# Nanobody design review: the sensor domain of a DeoR-like repressor

The nanobody covers a largely helical surface on its target, a Pseudomonadota protein containing the C-terminal sensor domain of a DeoR-like transcriptional repressor. Alanines and other nonpolar side chains lie among arginines and glutamates there, with loops and a short stretch of strand alongside. All structures and binding effects described here are computed, not measured.

Target sequence: MDLARERKSALARSAVPLIQPGELLFLDSGSTNLALVDVLPEESELTVATNSIDIAAAVLRRSDLHLIMIGGSVDPAVGGCVDASAVEAIAQLNIDRCFIGSCAISPKSGISAFGLADATFKRAVLAASEHSVVLALTDKFNARAPHRVATLKAIECVIVEHDLPRAERTALSKSGPSVVVKAELPASL

Starting nanobody: EVQLQASGGGLVQPGGSLRLSCAASGITVSDYAMSWYRQAPGKQREVVATILRDGDTAYQDSVEGRFTISRDMAKNTVYLQMNSLKPEDTAVYFCNALLLSKGGSNYWGQGTQVTVSS

Predicted complex (target, then binder):
């Protein structure tokens, strides 16, 4: 049994109430955002844009979802496209809700990424999106990667795990995302 | 009309230096995330340096310590100082302006060729 998979699924299920029928969603590369595909509302006229090979494949298995693949050169460390052509494609979209993935979060440093191209892509996604969400495993907190993406004030909603220590949750709420949501317990509990 | 005019490329020996300039009109460079990209023959266009709206800078690992991005607000110009140049820096260099707002304006300059050969 993969406890990490169950933790990601709990974060993903906790995001479902945010999603409205008819939205254009952007799912950024990352295994937690991959878990979201399995729990997306059925028959809700959703379109999913993604730069991730794995997420695109998962969306294709759902016949009720429309897919926009953000293509380009694949970065193996990302598992998807974050090059100049991907940035151009994102800049032309009106995204209702984005889910930013594969990042470090801290109250002081905000959202950061490990590669310059990935950080550049994430900034473009945020700029193209009306609403923004981060699904954050506990081990992502108080971490800092080299490349700034955004302050927490620029993020509408951060969903955190049930077991995130209260002090960290309080610090996050003070740092400025509009909403902090505590996720459900993983199914194995 | 937005224009980004890149200049300053040329032929240089390994270990040499060049300074690229990107003169902007139709936008104010301090309102944008300004970046330099490069494209080597047969490769994808990749970001090498960015200067954010607040002046913070970031670099691709392969150029950090050798390249410096800066801007001159009075001249509305972005620069890339390239030191300790290597043959693998050979590429066409492009200036880019990305507006971080809904509807995301993304502007490109014409390329300037940099060739590093012994």
């Amino acid at each position: 049994m993969d406890l990490a998979r169950e933790r990601k699924s709990a974060l993903a299920r906790s995001a479902v109430p945010l999603i409205q029928p008819g939205e254009l969603l952007f799912l950024d590369s990352g295994s937690t955002n991959l878990a979201l595909v399995d729990v997306l509302p059925e028959e809700s006229e959703l379109t999913v844009a993604t730069n991730s090979i794995d997420i695109a494949a998962a969306v294709l298995r759902r016949s009720d979802l429309h897919l926009i693949m953000i293509g380009g050169s694949v970065d193996p460390a990302v598992g998807g496209c974050v090059d100049a052509s991907a940035v151009e494609a994102i800049a032309q979209l009106n995204i209702d809700r984005c889910f930013i993935g594969s990042c470090a979060i801290s109250p002081k440093s905000g959202i950061s990424a490990f590669g310059l191209a990935d950080a550049t892509f994430k900034r473009a996604v945020l700029a193209a999106s009306e609403h923004s969400v981060v699904l954050a495993l506990t081990d992502k907190f108080n971490a800092r990667a080299p490349h700034r993406v955004a302050t927490l004030k620029a993020i509408e909603c951060v969903i955190v795990e049930h077991d995130l220590p209260r002090a960290e949750r309080t610090a996050l709420s003070k740092s400025g995302p509009s909403v902090v949501v505590k996720a459900e317990l993983p199914a194995s509990l | 009309e937005v224009q980004l005019q890149a200049s300053g490329g040329g032929l240089v020996q390994p270990g040499g230096s060049l300074r690229l300039s990107c003169a902007a009109s139709g936008i104010t460079v301090s309102d944008y995330a300004m970046s330099w990209y490069r494209q080597a023959p047969g490769k994808q266009r990749e970001v090498v340096a960015t200067i954010l709206r607040d002046g913070d800078t970031a670099y691709q690992d392969s150029v950090e310590g050798r390249f410096t991005i800066s801007r001159d607000m009075a001249k509305n110009t972005v620069y890339l100082q390239m030191n300790s140049l290597k043959p693998e820096d050979t590429a066409v260099y492009f200036c880019n302006a990305l507006l971080l707002s809904k509807g995301g304006s993304n502007y490109w300059g014409q390329g300037t060729q940099v060739t590093v050969s012994s």

Numbering is sequential along each chain, not by an antibody scheme. In the starting model, the binder's framework rests against target S73, A84, E88, L116 and A117. CDR2 meets target R123 and R148, while CDR3 reaches R123, A124 and E130. Each mutant carries replacements in the binder and is compared with the template, the best design so far.

## A58K/L98V

In CDR2, A58 grazes target L116 and H147; in CDR3, L98 rests on target A124. With A58K/L98V in place, the nanobody is predicted to bind far worse. No reliable pose emerges. Lysine may be repelled by target R148, or valine may fall short of A124, but the effects cannot be separated.

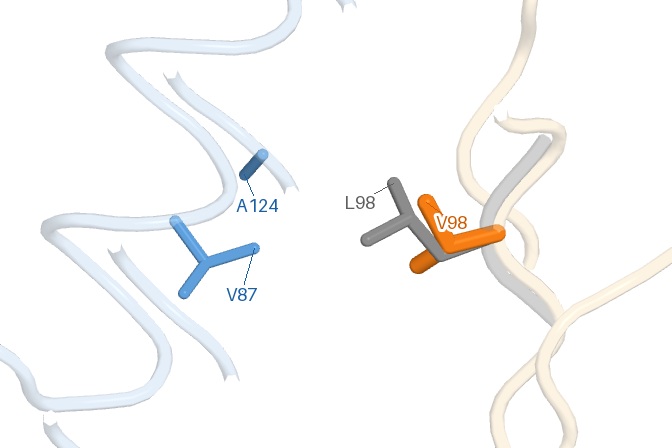
L98V near target V87 and A124, overlaid on the template's pose, with the old side chain gray, the new one orange and target residues blue. These views use one predicted model apiece and draw its polar contacts as dashes; the text goes by what most predictions agree on, which may be fewer bonds.

## L52F

L52 in CDR2 lies against target R123 and R148. Carrying L52F, the binder is expected to attach far less firmly. Its placement becomes uncertain, perhaps because a rigid ring cannot fit where leucine meets the arginines.

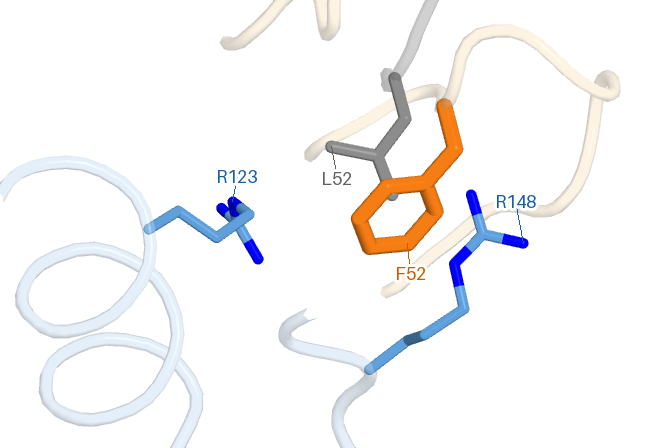
L52F beside target R123 and R148.

## L52F/L100G

This mutant combines L52F with a replacement of L100, a CDR3 residue that also leans on target R123. The predicted verdict is strongly detrimental. There is no dependable pose, and since L52F alone is already damaging, glycine's share is unknown.

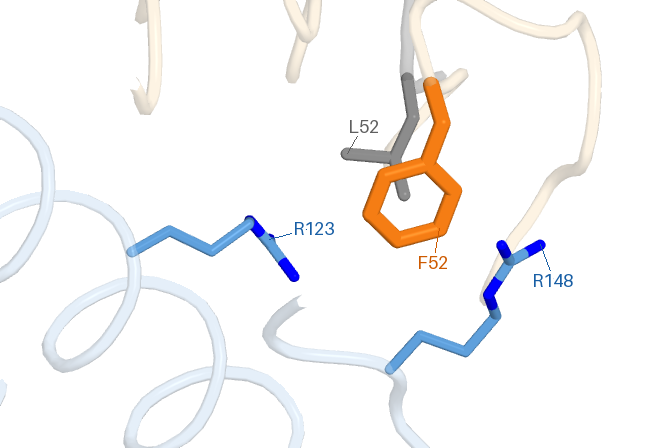
The L52F replacement with target R123 and R148.

## T57L/G103S

T57 in CDR2 has no lasting target contact, and G103 in CDR3 brushes target A127. With both replacements in place, modelled binding is worse. Leucine gains no partner and serine keeps the same light touch, so the contacts do not explain the loss.

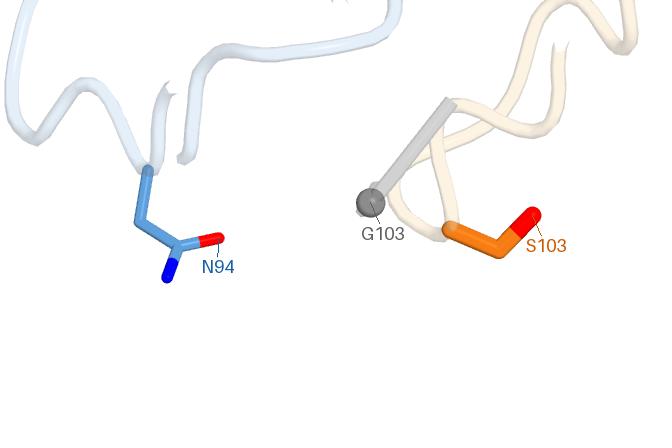
G103S with target N94.

## T50I/L52I/L99K

In CDR2, T50 skims target L116, T120 and R123, and L52 meets R123 and R148. L99 in CDR3 just reaches target A127. Carrying all three replacements, the binder is predicted to hold less firmly. Its pose is unresolved. The β-branched isoleucines may fit poorly around R123, though the lysine could also be responsible.

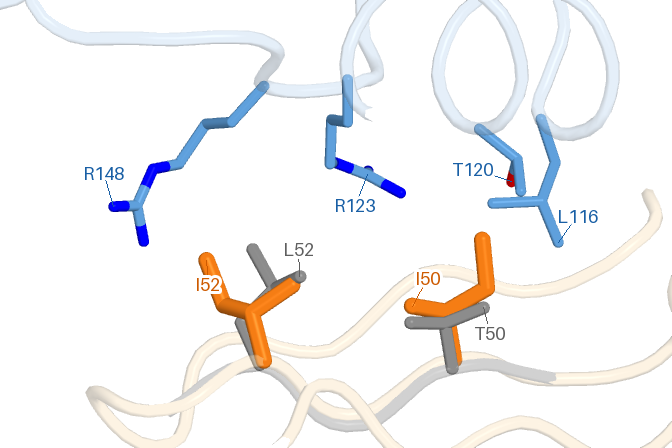
T50I/L52I overlaid on the template's pose, with target L116, T120, R123 and R148.

## Y59N/S101V

Y59 in CDR2 lightly touches target L116 and H147, as S101 in CDR3 does target A127. The computed verdict is beneficial, and this mutant becomes the template. Both new residues keep those marginal contacts, leaving the gain unexplained and attributable to neither alone.

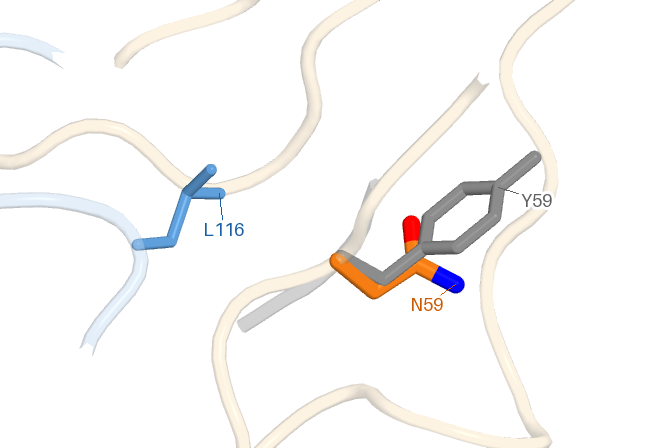
Y59N beside target L116.

## V101I

The newly installed V101 only grazes target A127. With V101I in place, the nanobody is predicted to bind better, and the replacement is carried forward. Isoleucine's contact remains just as light. A larger nonpolar side chain may support the shape of CDR3, but the contacts show no clear cause.

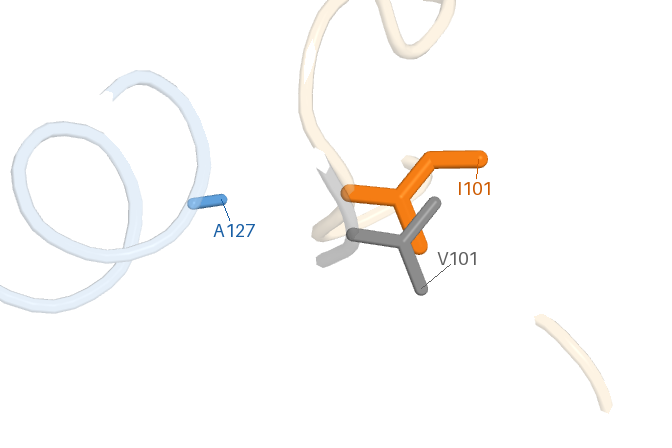
V101I beside target A127.

## K102I

In the current template, K102 in CDR3 forms a salt bridge with target E130 and a backbone-to-backbone hydrogen bond with target A127. Carrying K102I, the binder is expected to attach much more weakly. It finds no convincing pose. Isoleucine cannot pair with glutamate, so the loop probably loses an anchor.

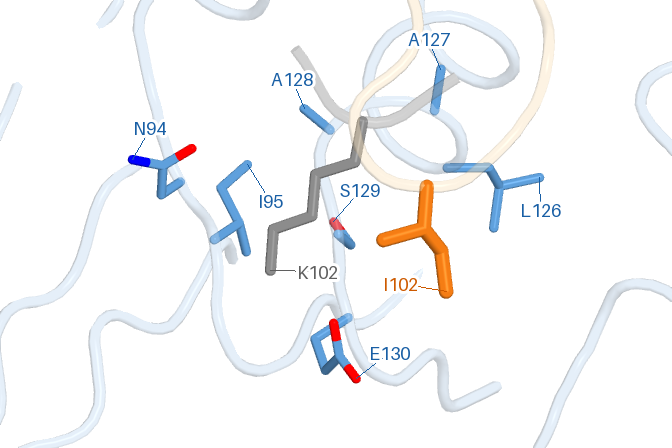
K102I with target N94, I95 and L126 through E130.

## A58P

A58 sits at the fringe of target L116 and H147. The predicted verdict on A58P is severely detrimental. The complex cannot be modelled with confidence. Proline restricts the backbone and removes an amide hydrogen, which may distort this end of CDR2.

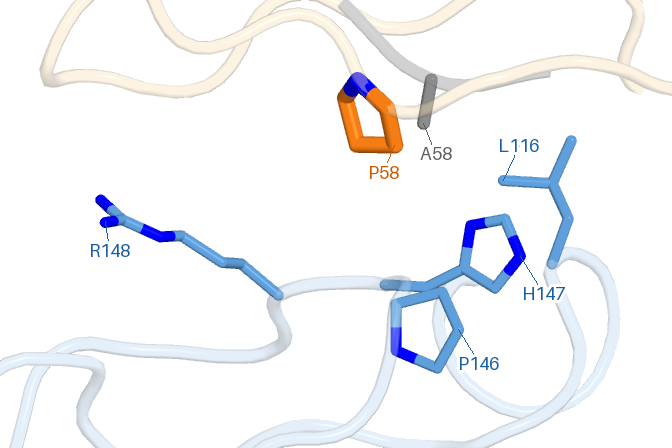
A58P with target L116, P146, H147 and R148.

## L100F

L100 now nestles against target R123 and A127. With L100F in place, computed binding is far worse. No trustworthy pose remains, suggesting that the space along this helix suits leucine but not a broader aromatic ring.

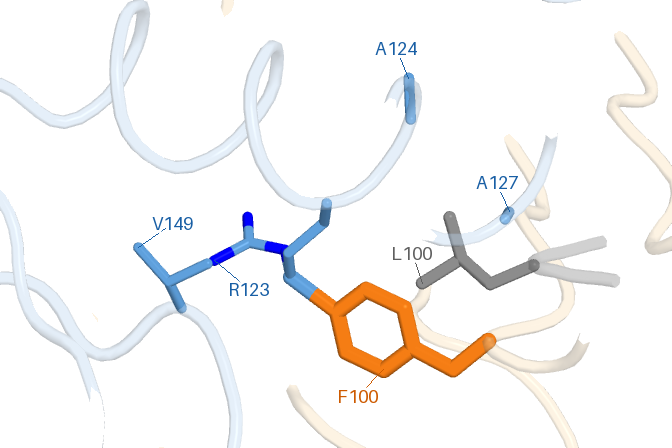
L100F with target R123, A124, A127 and V149.

## D54Q

D54 in CDR2 makes a salt bridge with target R148. Carrying D54Q, the binder is predicted to hold far less firmly. Glutamine makes no persistent target contact. Because this replacement stands alone, the lost charge pair is the likely cause.

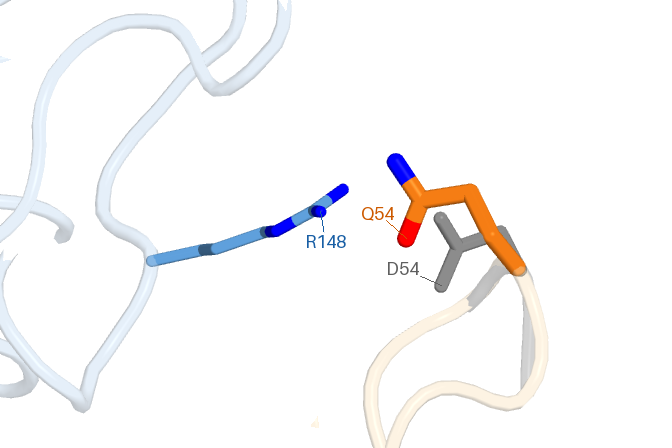
D54Q beside target R148.

## L100I/N106S

In CDR3, L100 rests on target R123 and A127, while N106 brushes target V87 and E88. The modelled verdict is strongly detrimental. I100 keeps R123 but loses A127, and S106 has no stable partner. The backbone bond to A127 passes from binder K102 to G103, and binder L52 regains target R148. This suggests an unfavorable shift of CDR3, which either replacement could cause.

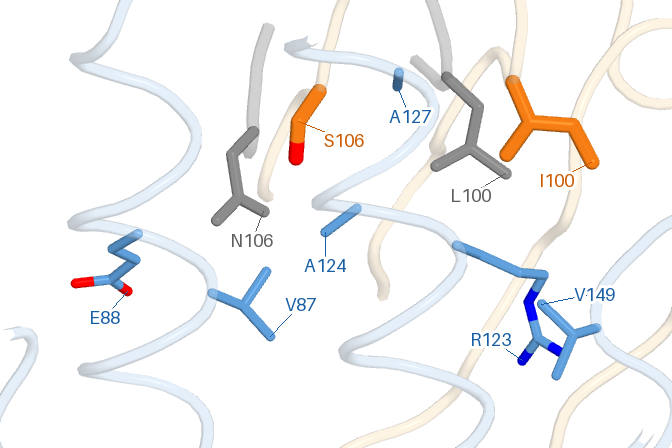
L100I/N106S with target V87, E88, R123, A124, A127 and V149.

## L100G/I101S

L100 lies against target R123 and A127, and its neighbor I101 skims A127. With L100G/I101S in place, the nanobody is expected to bind much worse. Its position is uncertain. Removing both nonpolar side chains plausibly costs packing and loosens the loop.

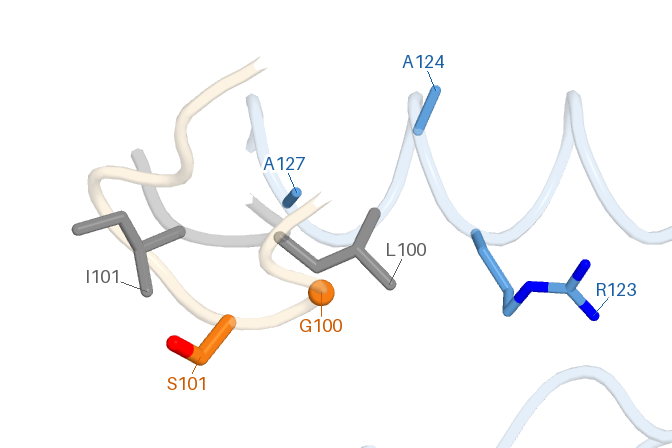
L100G/I101S with target R123, A124 and A127.

## T50A/N59H/L100V

T50 lightly touches target L116, T120 and R123, N59 grazes L116 and H147, and L100 presses on R123 and A127. Carrying these replacements, the binder is predicted to attach far less firmly.

A50 loses T120, H59 keeps the same faint contacts, and V100 trades A127 for target L126. Binder R45 gains a salt bridge to target E88, while binder L52 and L98 pick up target R148 and R123, respectively. However, binder K102 loses its backbone bond to A127, and binder W108 leaves target A84. The interface seems to settle into a poorer arrangement despite the new contacts, with no single replacement identifiable as the cause.

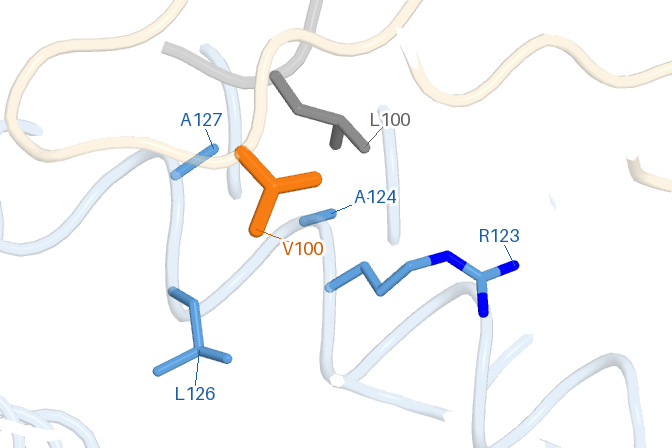
L100V with target R123, A124, L126 and A127.

## L52P/D54F

In the template, L52 leans on target R123 and D54 pairs with target R148. The computed verdict is heavily detrimental. No reliable pose is found. Losing the charge probably hurts, as with D54Q, and proline may also deform CDR2.

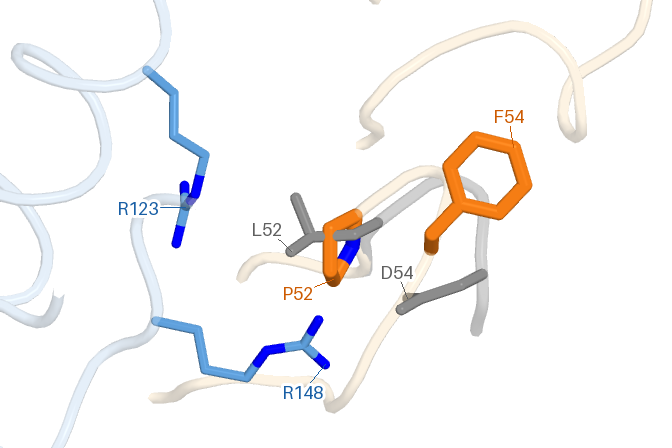
L52P/D54F overlaid on the template's pose, with target R123 and R148.

## D56E/A58H/N59L

In CDR2, D56 lies against target R148 and forms a salt bridge with it, while A58 and N59 brush target L116 and H147. With D56E/A58H/N59L in place, the nanobody is predicted to bind better, and this mutant becomes the template.

E56 keeps the salt bridge without the packing, and L59 remains peripheral. H58 hydrogen-bonds to H147 and rests against both H147 and R148. Its polar ring plausibly fills space that alanine leaves open, although no mutant isolates that contribution.

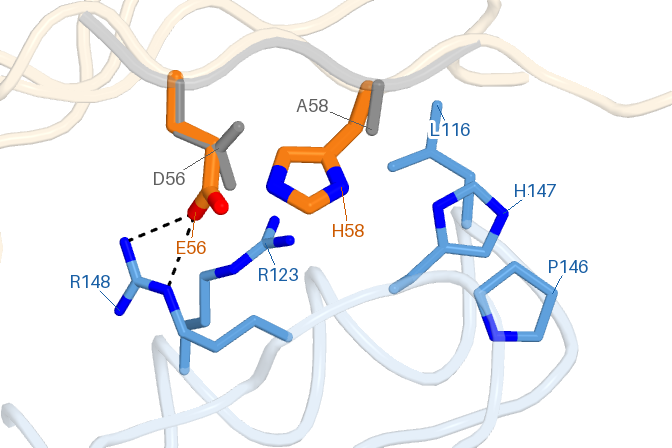
D56E/A58H with target L116, R123, P146, H147 and R148.

## N106R

N106 in CDR3 just reaches target E88. Carrying N106R, the binder is expected to attach far less firmly, so the template is unchanged. There is no dependable pose to show a salt bridge with E88. Arginine may be too bulky here, or may disturb the hydrogen bond between E88 and binder W108.

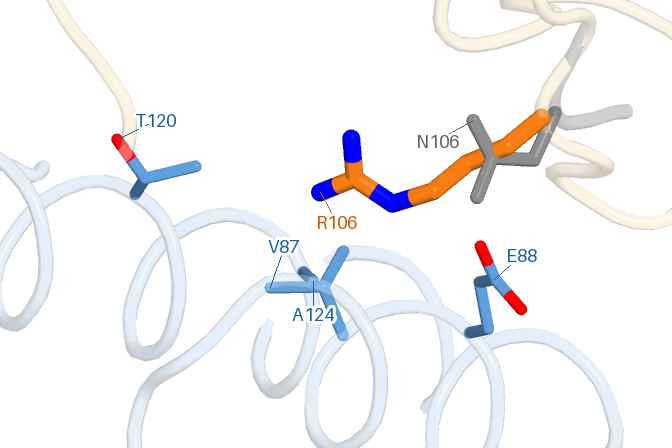
N106R overlaid on the template's pose, with target V87, E88, T120 and A124.

## D56E/A58H/Y59L/S101I and the target's preferences

The best design carries D56E/A58H/Y59L/S101I relative to the start. It is predicted to bind far better than the starting nanobody, with a confidently modelled interface.

Final nanobody: EVQLQASGGGLVQPGGSLRLSCAASGITVSDYAMSWYRQAPGKQREVVATILRDGETHLQDSVEGRFTISRDMAKNTVYLQMNSLKPEDTAVYFCNALLLIKGGSNYWGQGTQVTVSS

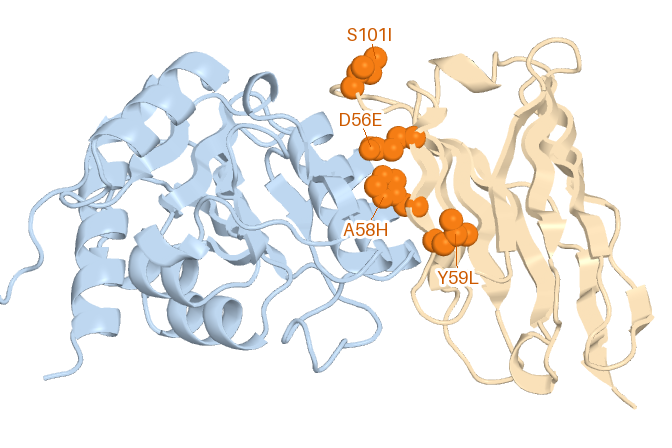
The final complex, with the target pale blue, the binder pale orange and side chains that differ from the start as orange spheres.

The predictions favor an acidic CDR2 facing target R148. That means aspartate or glutamate at binder position 56, and keeping D54, whose replacement is costly even though its salt bridge is not among the final model's contacts. They also favor leucine at 52 against target R123 and, together with E56 and L59, histidine at 58 against target H147 and R148.

In CDR3, they favor leucine at 100 against target R123 and A127, nonpolar isoleucine at 101, and lysine at 102 for target E130. The binder's framework supplies the rest, though no mutant tests it: Y37, R45 and W108 cover target A84, W108 bonds to target E88, Q44 meets target S73, and V47 lies on target L116 and A117.

The clearest predicted liabilities are phenylalanine at binder position 52 or 100, loss of charge at 54 or 102, proline at 58 and arginine at 106. Glycine and β-branched residues at 100 also appear only in much poorer mutants, though always alongside other replacements.